# Substitutions in a minibinder against ArdA

The target is the antirestriction protein ArdA from Bacillota.

Target sequence: MDKGIVFRAYIENLGLYNSGIDCGKWISFPLKCSNGNLKNEIRKILSEIQIDEMGKHEYFFADFDSAIVGLTRCLYEYDNITLLNYLANEIVKMDCSIEKFESMLEYGTSTYSTSELISLIRSSDSFLFLDNVNSDYDLGYEYAENSGLFTESLNDLGTLRNYIDYEGYGRDIRLREGGMYTLHGYISMTDDIKTSFDAASL

Starting minibinder: MEELIRRFLEEAFDLYERGEFRNSDIVEAYIRDFLEENGMSEREIRQFRRFLRDALERRDGRDRNYLEFLYLIYVNAVLYFLQ

A model of the two together, with the target as the first chain:
Amino acid sequence: MDKGIVFRAYIENLGLYNSGIDCGKWISFPLKCSNGNLKNEIRKILSEIQIDEMGKHEYFFADFDSAIVGLTRCLYEYDNITLLNYLANEIVKMDCSIEKFESMLEYGTSTYSTSELISLIRSSDSFLFLDNVNSDYDLGYEYAENSGLFTESLNDLGTLRNYIDYEGYGRDIRLREGGMYTLHGYISMTDDIKTSFDAASL
Amino acid sequence: MEELIRRFLEEAFDLYERGEFRNSDIVEAYIRDFLEENGMSEREIRQFRRFLRDALERRDGRDRNYLEFLYLIYVNAVLYFLQ
Repeated sequence: MDKGIVFRAYIENLGLYNSGIDCGKWISFPLKCSNGNLKNEIRKILSEIQIDEMGKHEYFFADFDSAIVGLTRCLYEYDNITLLNYLANEIVKMDCSIEKFESMLEYGTSTYSTSELISLIRSSDSFLFLDNVNSDYDLGYEYAENSGLFTESLNDLGTLRNYIDYEGYGRDIRLREGGMYTLHGYISMTDDIKTSFDAASL
Repeated sequence: MEELIRRFLEEAFDLYERGEFRNSDIVEAYIRDFLEENGMSEREIRQFRRFLRDALERRDGRDRNYLEFLYLIYVNAVLYFLQ
């Protein structure tokens, strides 16, 4: 993520919005806490949109923006700042590539809440992602030629190797695995979502 | 606004296919020139990015080479805005 920003959100004073007054601002996630105190940074943001320390006026997120394709449609107007900040930090430290993450988002499982997104990120090893595999032919070729499973058998075929129905093989693999082609390649879910995240633990 | 963005994308895709977008700085400069030439407000720039995002997420009827082009433009449009 360039500049250390995962996404931005337009936070807005809900009470003033309901009264016809637009009082909000764009904030970037993860939040930068200059003295390491997240609560103070949140308090500062809320005061800038006229929400006092007691939180008498609630807030919501009117809009989101991110370079991560598919992320903003998984973010919700009534999420809270702490949970969004936790999600942003999980994305910064995730062990999968951006391309795999975007493909997992396109796959569409465990994407219906911020807590589900965190669980998804932590379950990246439950997905097979094949970069730049974009058709049934590519998939069949990848499994037959590049997996290492058939190296000796393929060498024994000689010129018959030119007649392998890679497209048919790839189609059967995709249907068996329940996989799909994304912007970045082929993705399939090879195991269940392993970790359940409970937002209440924050 | 949509017609202006569509004409921009048509011209940019022609450059992309010819290999003119060799690095991120060139892509960013091309986007910056478009936005500045048309005097786009902050709201209009967000509409531009939203248009690109929606086109990427929709994907229907587009070949992969065009989608890779859109992805390049979208990522650089977001990076431009962050600066």

All structures and outcomes described here come from computation, and none has been measured in the laboratory.

## 1. R64Y and Y71E

The first mutant combines R64Y and Y71E in the binder's helix 4, and predicted binding is far weaker. In the starting design, R64 hydrogen-bonds to target N134 and the backbone of T182 and L183. Binder Y71 rests among target V69, E102, L183 and H184 and hydrogen-bonds to E102. A glutamate there would replace the ring with a negative charge beside an acid, a plausible penalty. However, the mutant cannot be placed reliably on the target, and either substitution could be responsible. The starting design remains the baseline.

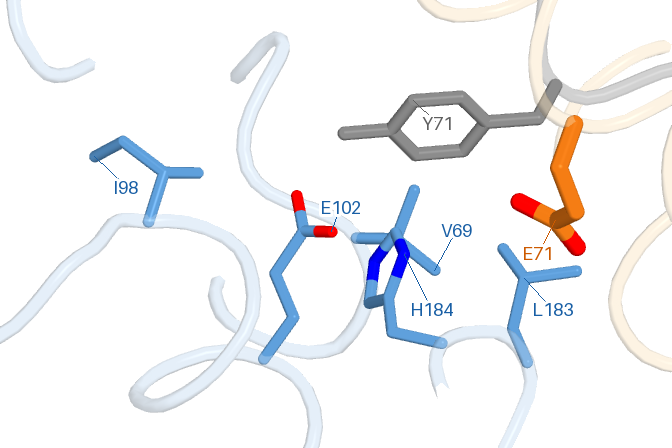
Y71E overlaid on the earlier pose near target V69, E102, L183 and H184, with the old side chain gray, the new one orange and target residues blue. Only one of the repeated predictions is pictured each time, with dashes for its possible hydrogen bonds; the description keeps to bonds found in a majority of the models.

## 2. R59Y

R59Y, in the loop before helix 4, is computed to be favorable. The arginine forms a salt bridge with target E106, hydrogen-bonds to the Y181 backbone and leans on T182, whereas the tyrosine finds no lasting partner. Elsewhere, binder L67 gains contact with target L183, and binder L82 loses contact with target I5. These changes do not readily explain the gain. R59Y joins the baseline.

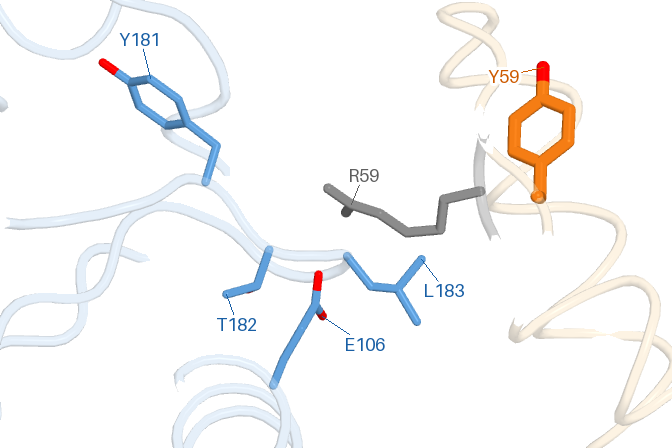
R59Y beside target E106, Y181, T182 and L183.

## 3. R64Y and L82D

With R64Y and L82D, both in helix 4, predicted binding is much weaker. Tyrosine keeps neither of the arginine's hydrogen bonds, to target N134 and the L183 backbone. Binder L82 lies against target R8, but aspartate only grazes R8 and K3, despite their opposite charge. A salt bridge from binder R46 to target D63 also disappears. Any of these losses may contribute, and the baseline stands.

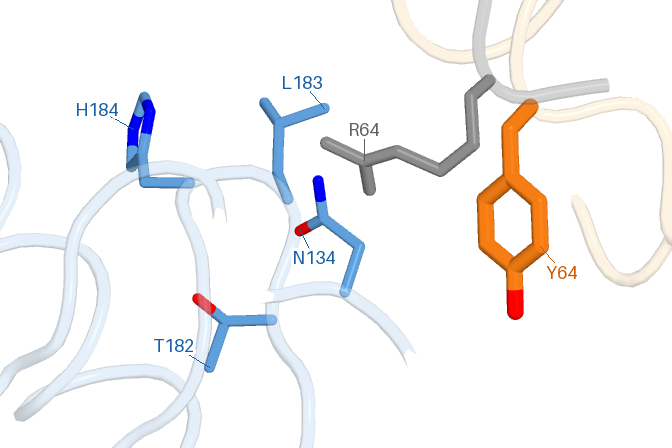
R64Y with target N134, T182, L183 and H184.

## 4. R64Q and F81H

Pairing R64Q with F81H is computed to be strongly unfavorable. Near the end of helix 4, histidine adds a hydrogen bond to target R8 and sits against R8 and D65, where phenylalanine only brushes R8. Glutamine, however, is shorter than arginine and hardly reaches target N134 and L183. The hydrogen bonds lost at binder position 64 probably outweigh anything the histidine adds. Neither substitution is kept.

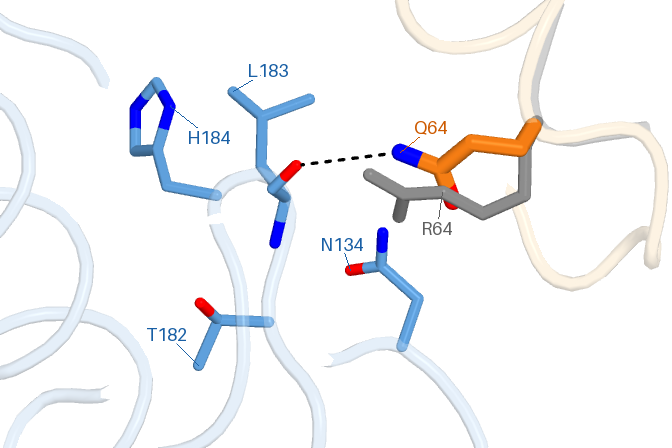
R64Q near target N134, T182, L183 and H184.

## 5. R49N and L67N

Predicted binding is weaker for R49N in helix 3 together with L67N in helix 4. Binder R49 gives up its salt bridge with target D65, and binder L67 its hydrophobic contact with target L183. Each asparagine only skims the former partner. A short, neutral amide seems a poor stand-in for either a long cation or a nonpolar side chain, though the two effects are not separated. The baseline is unchanged.

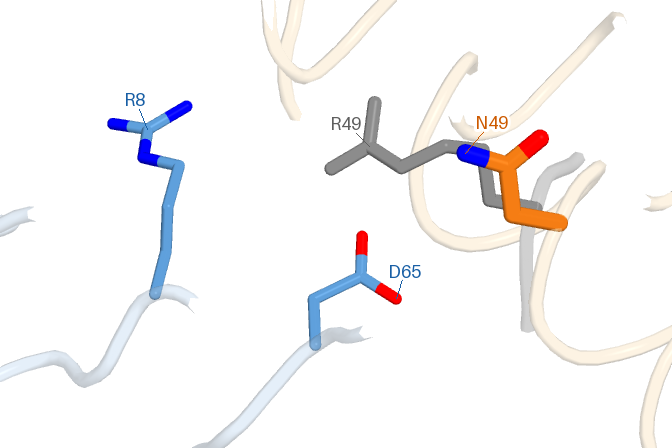
R49N beside target R8 and D65.

## 6. R64Q and L82R

The mutant carrying R64Q and L82R has far weaker predicted binding and is set aside. It yields no trustworthy model of the complex, so any explanation rests on the baseline. Glutamine probably forfeits the hydrogen bonds to target N134 and L183 again, while arginine at binder position 82 would bring a positive charge up against target R8.

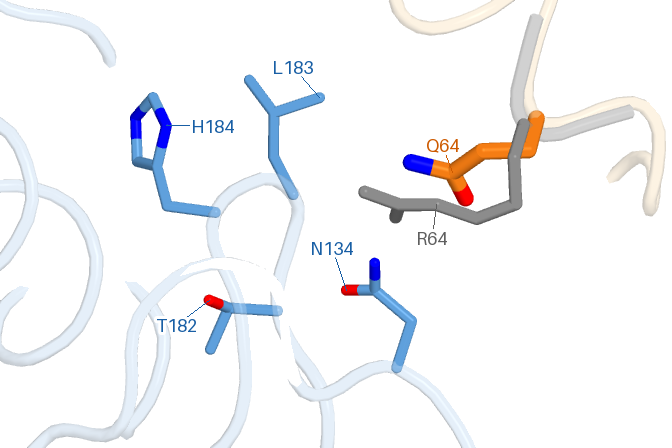
R64Q shown with target N134, T182, L183 and H184.

## 7. Y59R and E68L

Y59R restores the loop arginine while E68L alters helix 4, and predicted binding is stronger. R59 regains its salt bridge with target E106. Leucine settles against target L183, where the glutamate has no consistent contact. Binder R64 adds a hydrogen bond to target N132 and binder L82 returns to target I5, while binder R46 loses its bridge to target D63 and binder L67 loosens from target L183.

This mutant becomes the baseline. It differs from the starting design only by E68L, so that substitution accounts for the gain over the start, plausibly by giving the target's leucine a nonpolar partner.

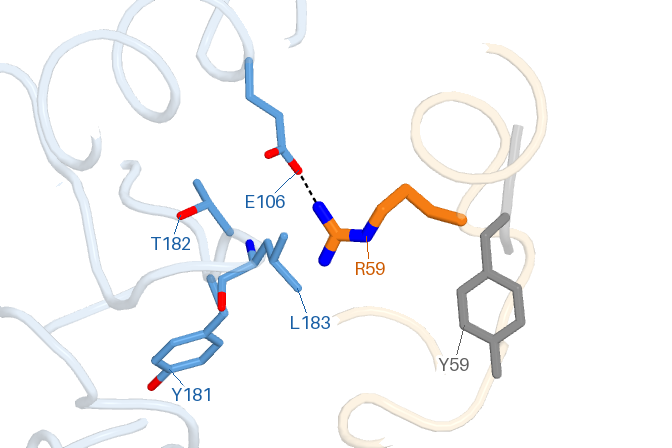
Y59R beside target E106, Y181, T182 and L183.

## 8. R49Y, R59A, R64K and F81M

Together, R49Y, R59A, R64K and F81M are computed to be highly unfavorable. No dependable binding arrangement emerges. The first two remove the charges that pair with target D65 and E106. Lysine at binder position 64 keeps the charge but lacks the branched guanidinium group, which probably helps arginine reach target N132, N134 and L183 at once. The individual costs are unknown, and all four are dropped.

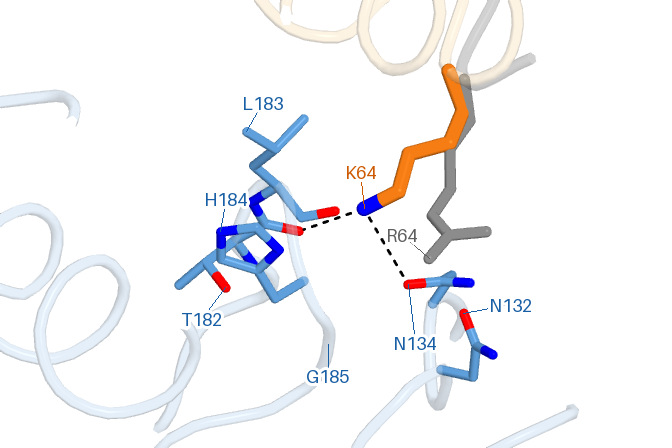
R64K among target N132, N134 and T182 through G185.

## 9. L68F

On its own, L68F makes predicted binding weaker. Phenylalanine still lies against target L183, but binder R64 rearranges, losing its hydrogen bond to target N132 while gaining one to the T182 backbone and closer contact with L183. The bulkier ring may fit less well or disturb the arginine one helical turn away. Leucine stays in the baseline.

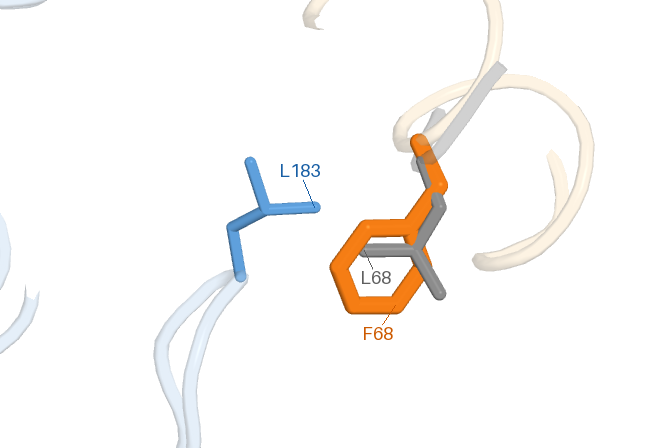
L68F next to target L183.

## 10. L15V

L15V, in helix 1, leaves predicted binding about the same. Neither leucine nor the smaller, branched valine engages the target from this position, so there is no direct contact to gain or lose. The substitution is not carried forward.

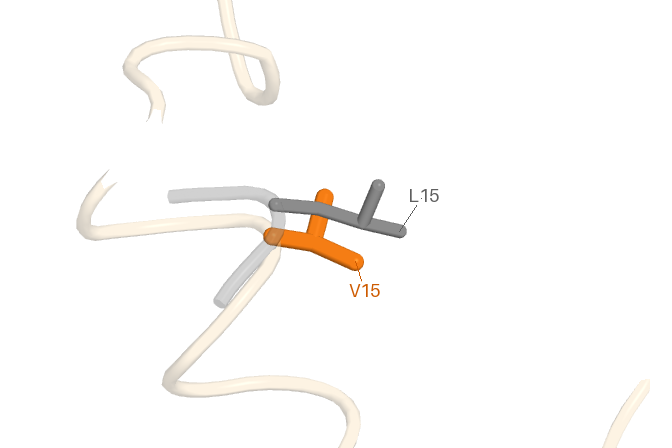
L15V, with no target residue close enough to be drawn.

## 11. R49E, L56G, L67A and V78A

Predicted binding is far weaker when R49E and L56G in helix 3 accompany L67A and V78A in helix 4. The mutant's position on the target is uncertain. R49E would turn the attraction to target D65 into repulsion, and V78A trims a side chain that rests on target S66 and A67. The two leucines touch the target only lightly, although glycine could also destabilize helix 3. No single cause can be picked out, and the baseline holds.

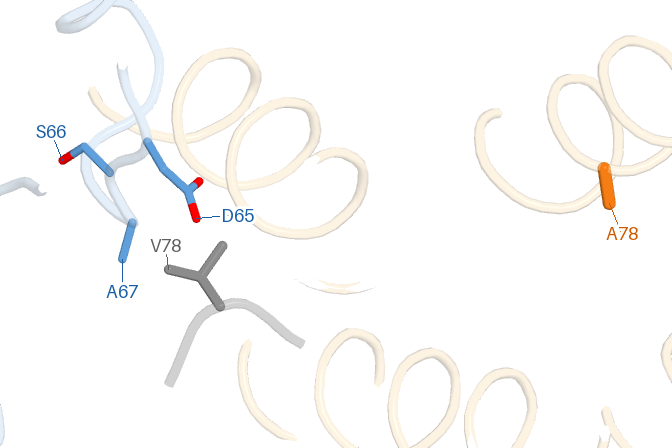
V78A overlaid on the earlier pose, with target D65, S66 and A67.

## 12. R59E and Y71F

R59E with Y71F is computed to be very unfavorable, and the mutant is discarded. Its complex cannot be modelled with confidence. Glutamate would face target E106 with a like charge, and phenylalanine lacks the hydroxyl that bonds to target E102. Since R59Y loses the same salt bridge without penalty, repulsion or the missing hydroxyl is a likelier cause than loss of the bridge alone.

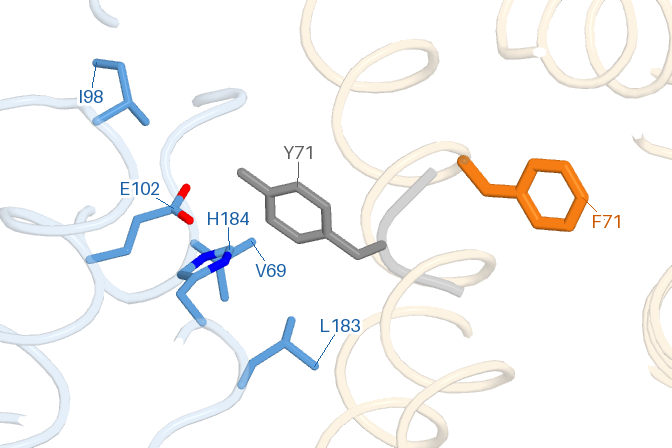
Y71F overlaid on the earlier pose, among target V69, E102, L183 and H184.

## 13. Q83R

Q83R, at the binder's C-terminus, is computed to be roughly neutral. Glutamine and arginine both lie against target K3, and the added positive charge finds no salt bridge. Binder R64 loses its hydrogen bond to target N132 at no evident cost, suggesting that this bond alone does not explain the L68F result. The baseline keeps Q83.

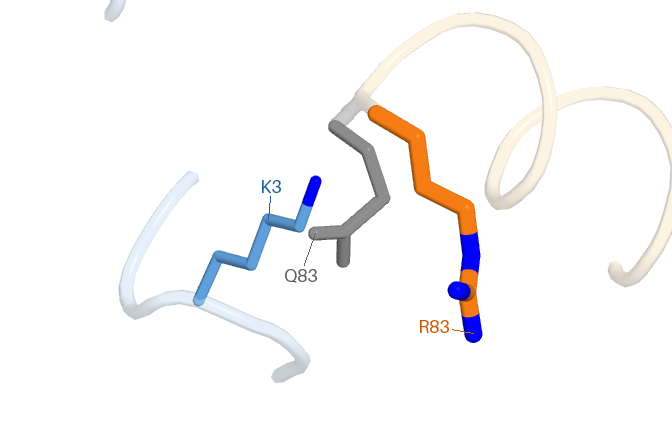
Q83R next to target K3.

## 14. E28Q, Q47F, D60E and F81S

With E28Q, Q47F, D60E and F81S, predicted binding is much stronger. The first three, in helix 2, helix 3 and the following loop, make no persistent target contact before or after. Serine at binder position 81 replaces a glancing aromatic contact with a hydrogen bond to target R8, and binder E57 gains one to the backbone of target G70.

A small hydroxyl-bearing residue may suit the target's arginine better than a large ring. Still, F81S is not tested alone, and the others could act through the binder's fold or charge. All four enter the baseline.

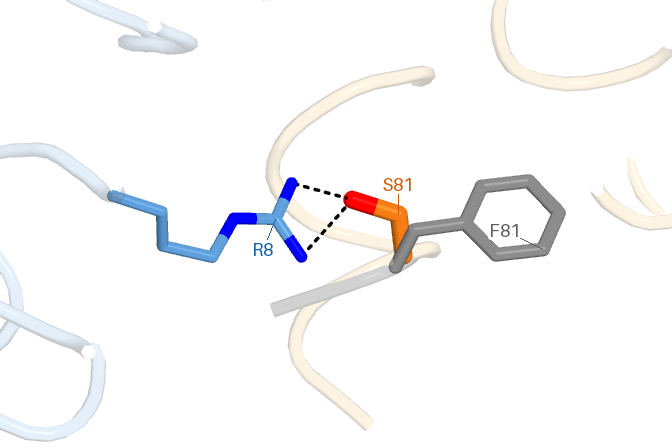
F81S beside target R8.

## 15. L15V

On the updated baseline, L15V again leaves predicted binding essentially unchanged. This helix 1 position remains away from the target with either side chain, consistent with the earlier result. Leucine is retained.

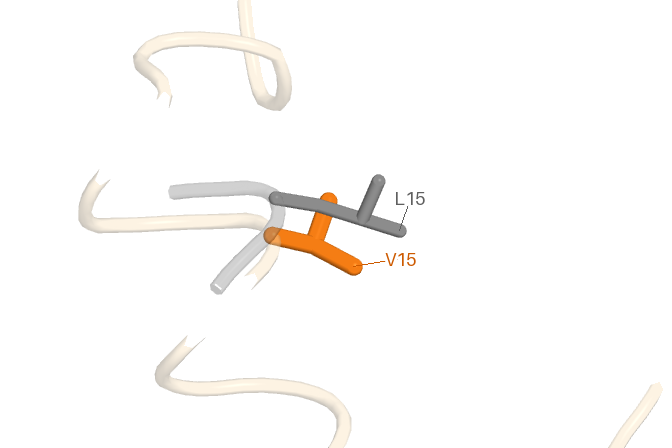
L15V, with no target residue within drawing range.

## 16. S81E

S81E is computed to be unfavorable. Although glutamate looks like a natural partner for target R8, it makes only marginal contact, and the serine's hydrogen bond is lost. Side-chain length and orientation appear to matter more here than complementary charge. The baseline keeps serine.

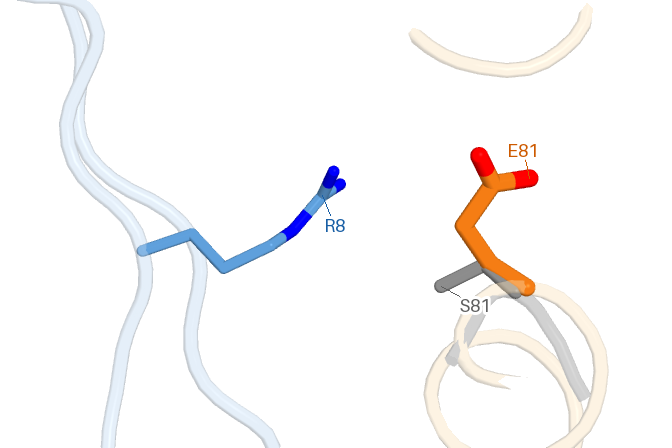
S81E beside target R8.

## 17. R53H, E57D, Y71T and L82I

Combining R53H, E57D, Y71T and L82I gives far weaker predicted binding. The mutant has no reliable placement, but the baseline shows what is at stake. In helix 3, binder R53 hydrogen-bonds to target T72 and the F64 backbone, while binder E57 engages target R73 and the G70 backbone. Shorter replacements may not span those gaps. In helix 4, threonine removes the Y71 ring, and isoleucine reshapes the contact with target I5 and R8. The effects cannot be separated, and none of the substitutions is kept.

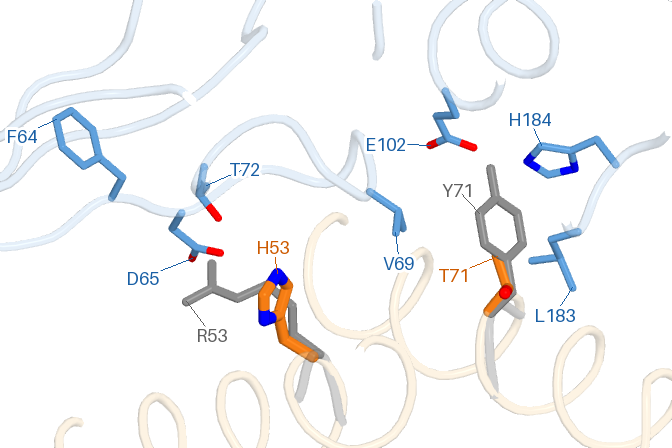
Y71T and R53H overlaid on the earlier pose, with target F64, D65, V69, T72, E102, L183 and H184.

## The resulting design and what ArdA asks of a binder

The best design overall is mutant 14, which differs from the start by E28Q, Q47F, D60E, E68L and F81S and has far stronger predicted binding.

Final minibinder: MEELIRRFLEEAFDLYERGEFRNSDIVQAYIRDFLEENGMSEREIRFFRRFLRDALERREGRDRNYLLFLYLIYVNAVLYSLQ

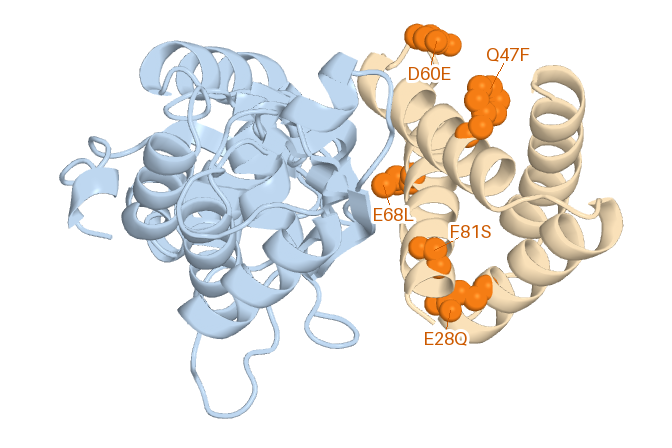
The final complex, with the target pale blue, the binder pale orange and side chains that differ from the start as orange spheres.

The predictions favor an interface carried by binder helices 3 and 4. Helix 3 supplies long, charged side chains: R49 and R50 pair with target D65 and D63, E57 pairs with target R73, and R53 hydrogen-bonds to target T72 and F64.

On helix 4, they favor arginine at 64 for hydrogen bonds around target N134 and L183, leucine at 68 against target L183, and tyrosine at 71 beside target V69 and E102. Further along, binder Y74, V78, L79 and L82 provide largely nonpolar contact, and serine at 81 hydrogen-bonds to target R8. Every mutant that replaces binder R64 or Y71 fares far worse, although each also carries other substitutions. The loop's R59 can give way to tyrosine, and the substitutions tried at binder positions 15 and 83 make little difference.

Single substitutions argue against phenylalanine at binder position 68 and glutamate at 81. More tentatively, the combined mutants argue against shortening the side chains that reach the target, or setting like charges opposite target R8, D65, E102 and E106.